The target is a UpxY family transcription antiterminator from Chitinophagaceae. The site considered here comprises a helix, the stretch of chain that follows it, and the target's amino terminus.

Target sequence: MSISVNGWYVVYTKPRHEKKVAAFLSTLNIVNFLPTARILRAWKDRKKFIDAPLFPSYLFIYLEDLETYYRVLSLEAVLYYVKTGKEVVKVKEDVIHSIRLVTQQTSNIDIEVSDDYFLPGKQLMIKDGILCGLVCEVVEVKGERKFLVRVNMLQKNILVAVSGEYLDSIAL

The starting design, a 63-residue minibinder: EEFERMERKINKLIKKIKSKKVRKRSRKYLKEQNLPPLFKLMYKHLDEENRKKALKTFKAYPQ

Folding the sequences together gives this model.
């Protein structure tokens, strides 16, 4: 008997179809998560904020059985499941939770995605404040301390800039 | 045994695909036992009746 299918997976979608796929899966009661970030974009004679996929073309999907696995794969806009080596990757729940925490906060948290290499450091969990439950590392970038959330299956990192006031108020 | 039965069902479905080129590519995926791209290719080129049969067949076989 093979390993249980239950868990989080990542699919690669056709470009600019992330929101369409996410919405369609939701109508089928398939749990999914499309992390987005507010970005400032030039628009005519001014600038406008838009919500853009944090990881373009990637969508997180929770699967409960092989039927759903193949049903999702049958969608034209879904190209493949993300793999590490030969195996379709399962995403740990704490990674999903950490991405939710940093992307679903108010405007006082600046985030950016980086594919820069960071040496492995001490992993910790934030114990209080609005980021309570975040699994991260503390790194220094251009003289500023930031939280690092690793998204290894995508070879990406999320860098979270928080105010010094917030950093002083939490237990590390 | 279980894979051989699944393989026979998949081969019957491949025969329903009109394009000779797609049938050949599908058989190559099957020989390699590379089931996810096999399913996606077959599903794209099968009619609705046979798409249902493909889904039933593939969900019975763990990746």
């Amino acid at each position: 008997m093979s390993i249980s299918v239950n868990g989080w997976y990542v699919v690669y979608t056709k470009p600019r179809h992330e929101k369409k796929v996410a919405a369609f899966l939701s109508t089928l009661n398939i749990v999914n998560f499309l992390p987005t970030a507010r970005i400032l974009r030039a628009w005519k004679d001014r600038k406008k904020f838009i919500d853009a996929p944090l990881f373009p073309s990637y969508l997180f999907i929770y699967l409960e059985d092989l039927e759903t696995y193949y049903r999702v794969l049958s969608l034209e806009a879904v190209l493949y499941y993300v793999k590490t080596g030969k195996e379709v990757v399962k995403v740990k729940e704490d990674v999903i939770h950490s991405i939710r925490l940093v992307t679903q906060q108010t405007s006082n948290i600046d985030i950016e995605v980086s594919d820069d290499y960071f040496l492995p450091g001490k992993q910790l969990m934030i114990k209080d404040g609005i980021l309570c439950g975040l699994v991260c590392e503390v790194v220094e970038v251009k003289g500023e301390r930031k939280f690092l959330v690793r998204v290894n299956m995508l070879q990406k990192n999320i860098l979270v800039a928080v105010s010094g006031e917030y950093l002083d108020s939490i237990a590390l | 045994e279980e894979f051989e039965r699944m393989e026979r069902k998949i081969n019957k479905l491949i025969k329903k695909i009109k394009s000779k080129k797609v049938r050949k590519r599908s058989r190559k995926y099957l020989k390699e036992q590379n089931l996810p791209p096999l399913f996606k290719l077959m599903y794209k080129h099968l009619d609705e009746e046979n798409r249902k049969k493909a889904l039933k067949t593939f969900k019975a076989y763990p990746q």

All structures and changes in binding described here come from computation, and none was measured. Each mutant is built on and compared with the best design so far, called the template. Replacements are always in the binder.

## Mutant 1

The starting design has no reliable placement on the target, so its contacts are unknown. What does changing leucine 55 to aspartate, in helix 4, do?

The mutant is expected to be a weaker binder. Its placement is also uncertain, so contacts cannot explain why.

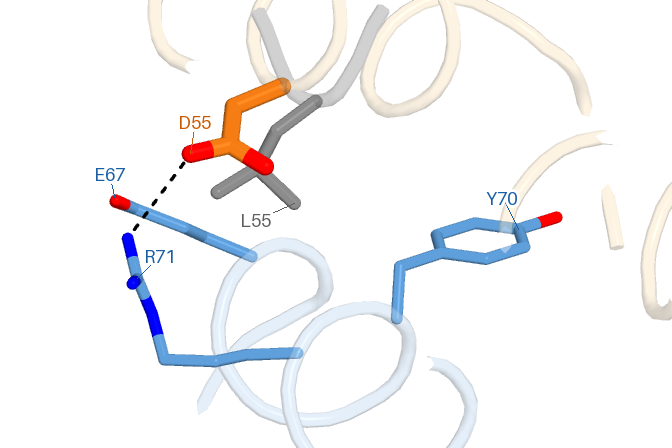
Leucine 55 to aspartate, with the old side chain in gray, the new one in orange, and target Glu67, Tyr70 and Arg71 in blue. Each close-up shows one of several predicted models, with close polar atoms joined by dashes; the text follows the consensus of the predictions, so the two can differ.

## Mutant 2

What about lysine 40 to leucine, in helix 3, again with no known contacts?

A weaker binder is expected. There is still no dependable complex to interpret, and the starting design remains the template.

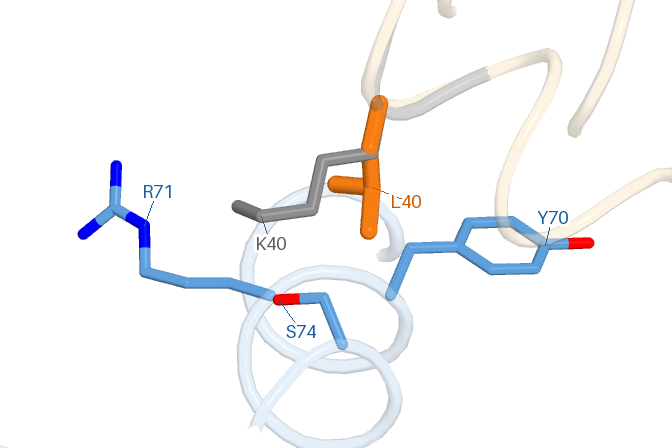
Lysine 40 to leucine near target Tyr70, Arg71 and Ser74, with the old binder superimposed on the new pose.

## Mutant 3

Binder Pro36, in helix 3, likewise has no established partners. How does proline 36 to alanine fare?

This mutant is expected to be a stronger binder and becomes the template. The complex is now modelled with confidence, although Ala36 only grazes target Tyr69 and Leu73. Alanine suits helices and restores a backbone NH, so the benefit may come from how helix 3 sits.

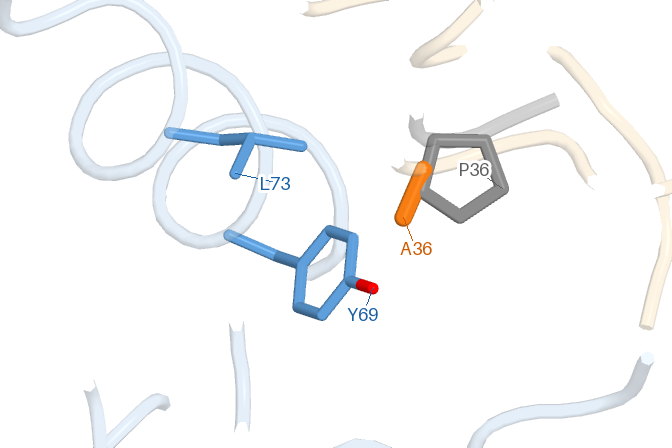
Proline 36 to alanine, beside target Tyr69 and Leu73.

## Mutant 4

In the new template, Lys40 hydrogen-bonds to the backbone of target Leu73, Leu75 and Val78 and rests against Leu73. Binder Phe58, in helix 4, lies against target Tyr70. What follows from lysine 40 to methionine together with phenylalanine 58 to isoleucine?

The pair is expected to make a far weaker binder, with no reliable placement. Methionine cannot donate those hydrogen bonds and isoleucine has no aromatic ring, so either could be responsible.

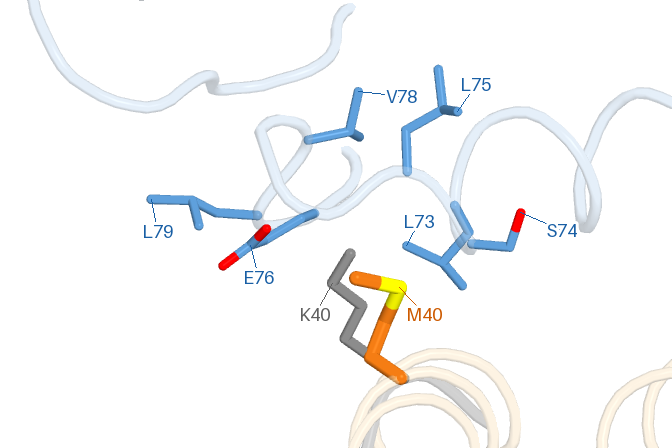
Lysine 40 to methionine, overlaid on the template's pose near target Leu73, Leu75 and Val78.

## Mutant 5

Binder Leu55 now sits against target Tyr70 and Arg71. What is the effect of leucine 55 to histidine?

The expectation is a much weaker binder. Its position on the target becomes uncertain, perhaps because a polar ring substitutes poorly for leucine's nonpolar branches.

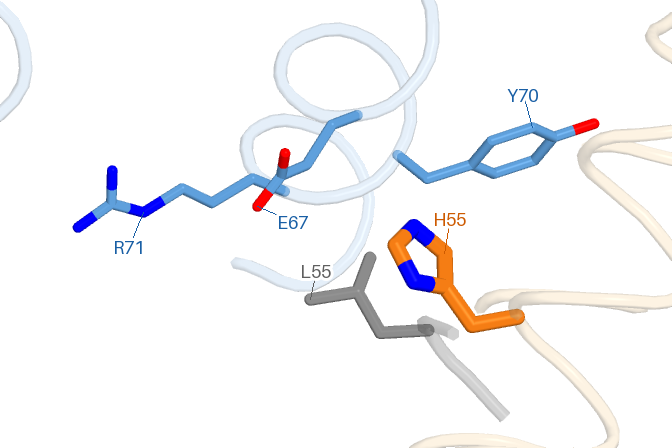
Leucine 55 to histidine, with target Glu67, Tyr70 and Arg71.

## Mutant 6

How does phenylalanine 58 to asparagine perform, where the original ring meets target Tyr70?

It is expected to give a far weaker binder. No trustworthy arrangement emerges, and a small polar amide probably cannot cover the tyrosine as phenylalanine does.

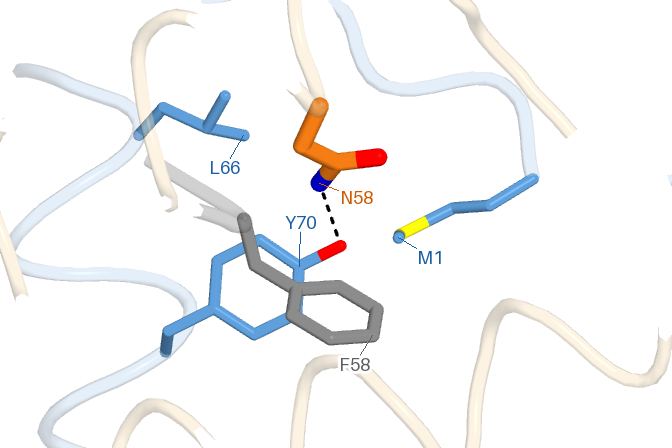
Phenylalanine 58 to asparagine, with target Met1, Leu66 and Tyr70.

## Mutant 7

Binder Lys40 bonds to the target backbone, while the terminal Gln63 brushes target Ser2, Ile3 and Leu66. What happens with lysine 40 to arginine plus glutamine 63 to leucine?

A much weaker binder is expected. The complex is too uncertain to read, and this mutant alone cannot separate the two effects.

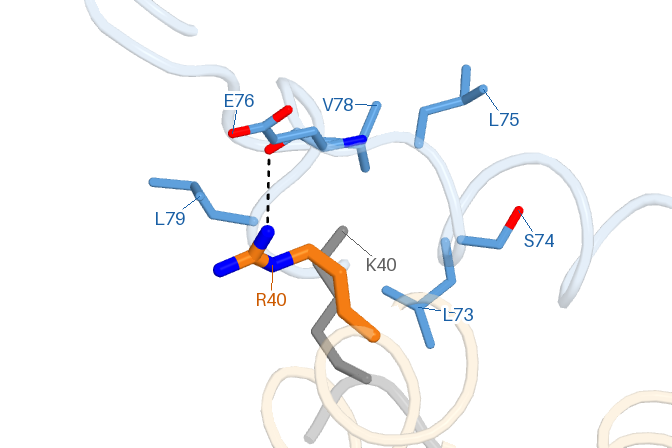
Lysine 40 to arginine, beside target Leu73, Leu75 and Val78.

## Mutant 8

What does lysine 40 to arginine do by itself, at the contact with the backbone of target Leu73, Leu75 and Val78?

This too is expected to be a far weaker binder, without a settled position. Positive charge is therefore not enough. Arginine's broad, flat end may not fit where backbone carbonyls gather around lysine's compact amino group.

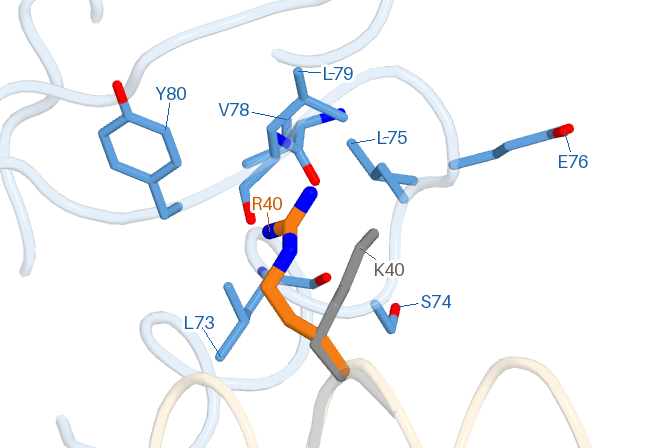
Lysine 40 to arginine, overlaid on the template's pose near target Leu73, Leu75, Val78 and Tyr80.

## Mutant 9

Binder Tyr43, in helix 3, leans on target Ser74, and binder Phe58 on target Tyr70. How do tyrosine 43 to phenylalanine and phenylalanine 58 to isoleucine fare together?

The mutant is expected to be a much weaker binder and cannot be placed reliably. Losing the ring at 58 would fit the asparagine result, but the missing hydroxyl at 43 could also matter.

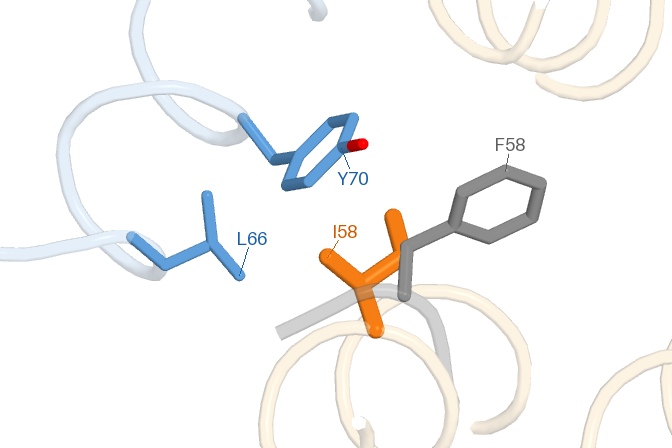
Phenylalanine 58 to isoleucine, overlaid on the template's pose near target Leu66 and Tyr70.

## Mutant 10

What comes of leucine 55 to tryptophan, at the contact with target Tyr70 and Arg71?

A far weaker binder is expected, with no clear docking arrangement. Tryptophan is hydrophobic, but its double ring may be too bulky here.

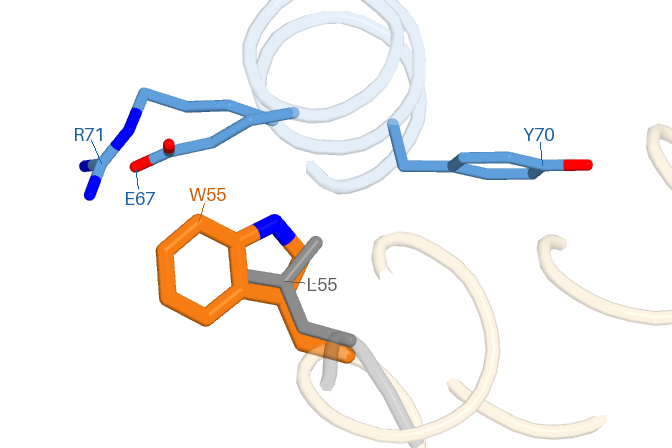
Leucine 55 to tryptophan, with target Glu67, Tyr70 and Arg71.

## Mutant 11

And leucine 55 to valine, facing the same target Tyr70 and Arg71?

Valine is also expected to make a much weaker binder, and its contacts are uncertain. Being shorter, it may fail to reach the target, and its branching near the backbone suits helices less well.

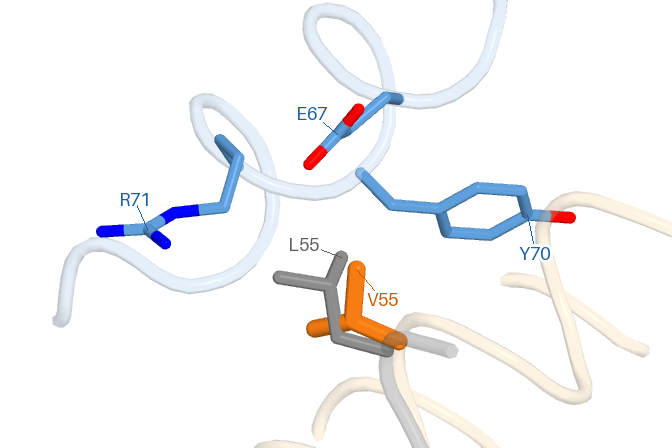
Leucine 55 to valine, with target Glu67, Tyr70 and Arg71.

## Mutant 12

Binder Gln63 has only light contact with target Ser2, Ile3 and Leu66. What does glutamine 63 to arginine do?

The result is expected to be a far weaker binder, and confidence in the complex is lost. Glutamine's faint contacts do not explain so large an effect.

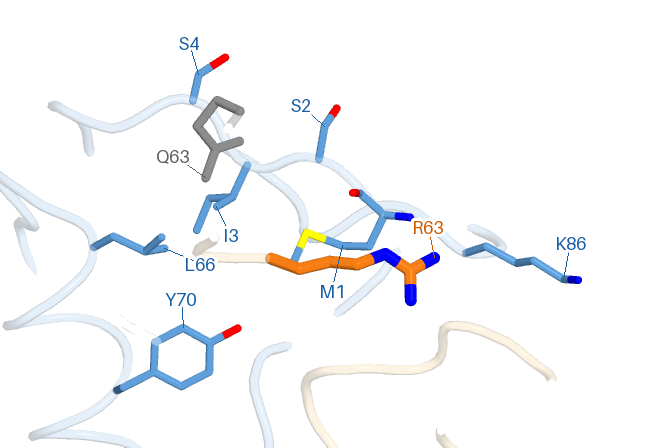
Glutamine 63 to arginine, overlaid on the template's pose near target Ser2, Ile3, Leu66 and Lys86.

## Mutant 13

In helix 3, binder Phe39 nestles against target Tyr70, Leu73 and Ser74, next to the backbone bonds made by Lys40. What follows from phenylalanine 39 to serine with lysine 40 to isoleucine?

Together they are expected to yield a much weaker binder, with no dependable placement. Both an aromatic surface and lysine's amino group disappear, and either loss could account for it.

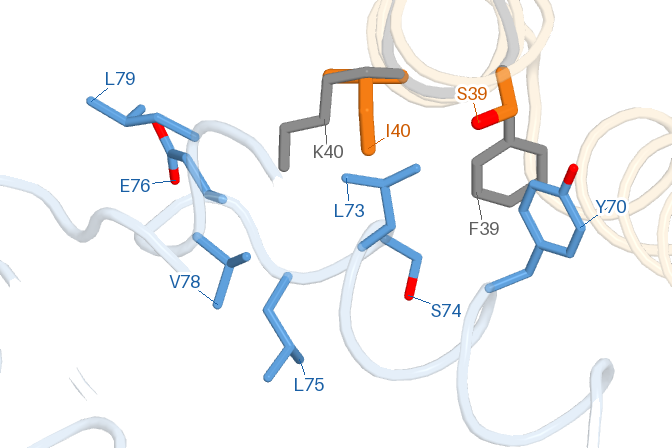
Phenylalanine 39 to serine and lysine 40 to isoleucine, overlaid on the template's pose near target Tyr70, Leu73, Ser74 and Val78.

## Mutant 14

Binder Tyr43 meets target Ser74, and binder Gln63 skims target Ser2, Ile3 and Leu66. How does tyrosine 43 to asparagine fare alongside glutamine 63 to arginine?

A weaker binder is expected, so the template stays. Asn43 keeps the contact with target Ser74, and Arg63 grazes target Met1 and Ser2. The loss is smaller than with Arg63 alone, for reasons the contacts do not reveal.

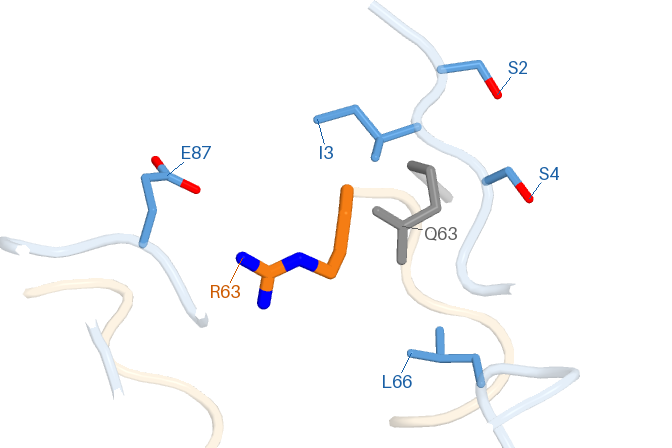
Glutamine 63 to arginine, with target Ser2, Ile3, Leu66 and Glu87.

## Mutant 15

In the binder's loops, Asn34 just reaches target Lys83, and Tyr61 brushes target Met1 and Leu66. What do asparagine 34 to aspartate and tyrosine 61 to methionine do?

This mutant is expected to be a stronger binder, and both replacements join the template. Asp34 forms a salt bridge with target Lys83, while Met61 lightly touches target Leu66. The charge pair is a plausible reason, but neither replacement is tested alone.

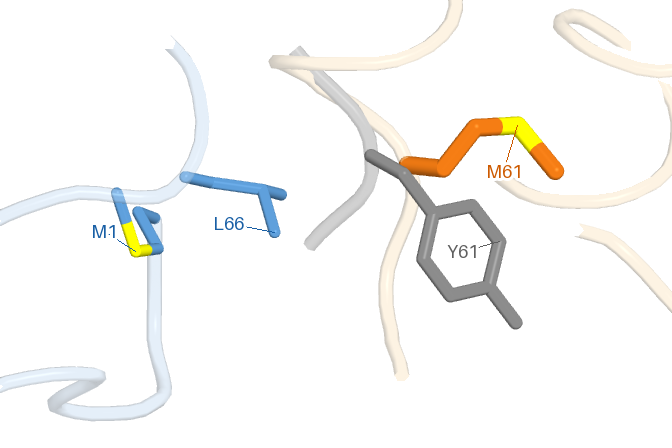
Tyrosine 61 to methionine, with target Met1 and Leu66.

## Mutant 16

Binder Lys59, in helix 4, lies against target Glu67 and forms a salt bridge with it. What is the effect of lysine 59 to asparagine?

It is expected to produce a far weaker binder. Asn59 still meets Glu67, but the salt bridge is gone and binder Leu55 loses contact with target Arg71. That second loss suggests an unfavorable shift along helix 4.

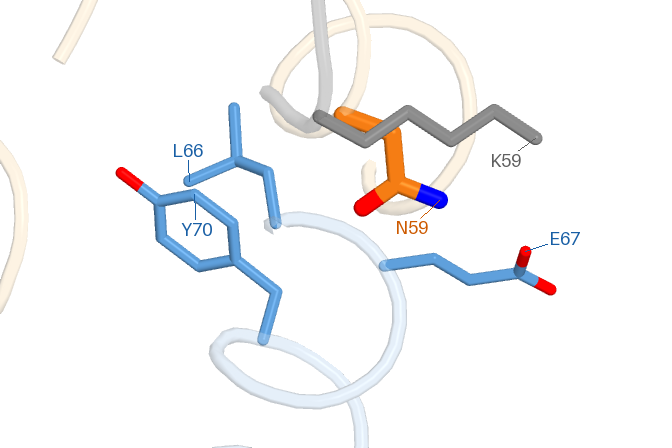
Lysine 59 to asparagine, with target Leu66, Glu67 and Tyr70.

## Mutant 17

The template's Leu55 still rests on target Tyr70 and Arg71. How does leucine 55 to tyrosine compare?

The expectation is a weaker binder, so leucine stays. Tyr55 keeps both contacts and adds a hydrogen bond to the backbone of target Glu67. The contacts do not explain the loss, though leucine's shape may simply fit better.

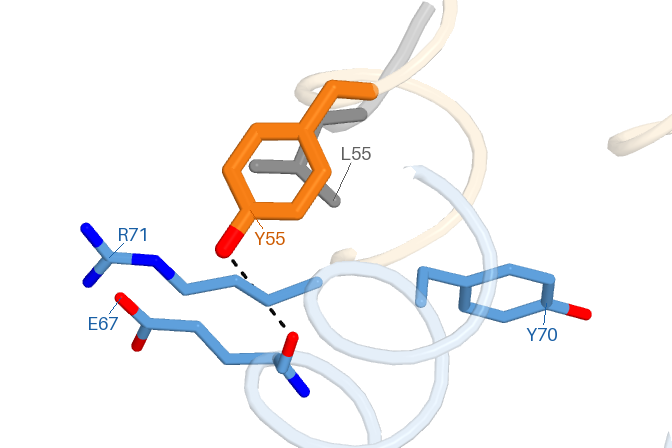
Leucine 55 to tyrosine, with target Glu67, Tyr70 and Arg71.

## Mutant 18

What about lysine 59 to serine, where lysine both touches and pairs its charge with target Glu67?

This mutant is expected to be a stronger binder and becomes the template. Ser59 sits against Glu67 without a salt bridge, so losing that bridge cannot by itself explain the asparagine result. Serine may be small enough to fit without disturbing binder Leu55, which keeps its contact with target Arg71.

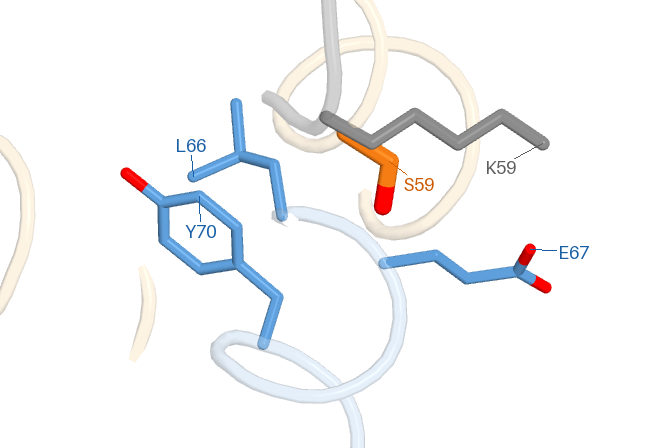
Lysine 59 to serine, with target Leu66, Glu67 and Tyr70.

## What the target wants

Mutant 18 is the best design overall and is expected to be a far stronger binder than the start, with a confidently modelled interface. It carries asparagine 34 to aspartate, proline 36 to alanine, lysine 59 to serine and tyrosine 61 to methionine.

Its sequence: EEFERMERKINKLIKKIKSKKVRKRSRKYLKEQDLAPLFKLMYKHLDEENRKKALKTFSAMPQ

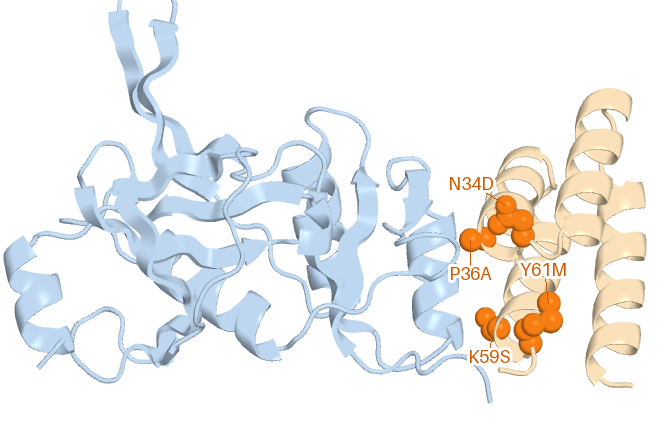
The final complex, with the target in pale blue, the binder in pale orange and side chains that differ from the start as orange spheres.

The predictions favor a binder that covers target Tyr70 with the nonpolar Phe39, Leu55 and Phe58, and uses Lys40 to hydrogen-bond to the backbone of target Leu73, Leu75 and Val78. Single replacements support lysine at 40, leucine at 55 and phenylalanine at 58. Binder Phe39 and Tyr43, which both meet target Ser74, are changed only in combinations, so their requirements are less certain.

Around this core, the predictions favor alanine over proline at 36, serine at 59, and Asp34 facing target Lys83, accompanied by Met61. They also favor keeping Gln63, whose backbone hydrogen-bonds to that of target Ser2 in the final design. They argue against arginine or nonpolar residues at 40, shorter, polar or aromatic residues at 55, asparagine at 58 or 59, and arginine at 63.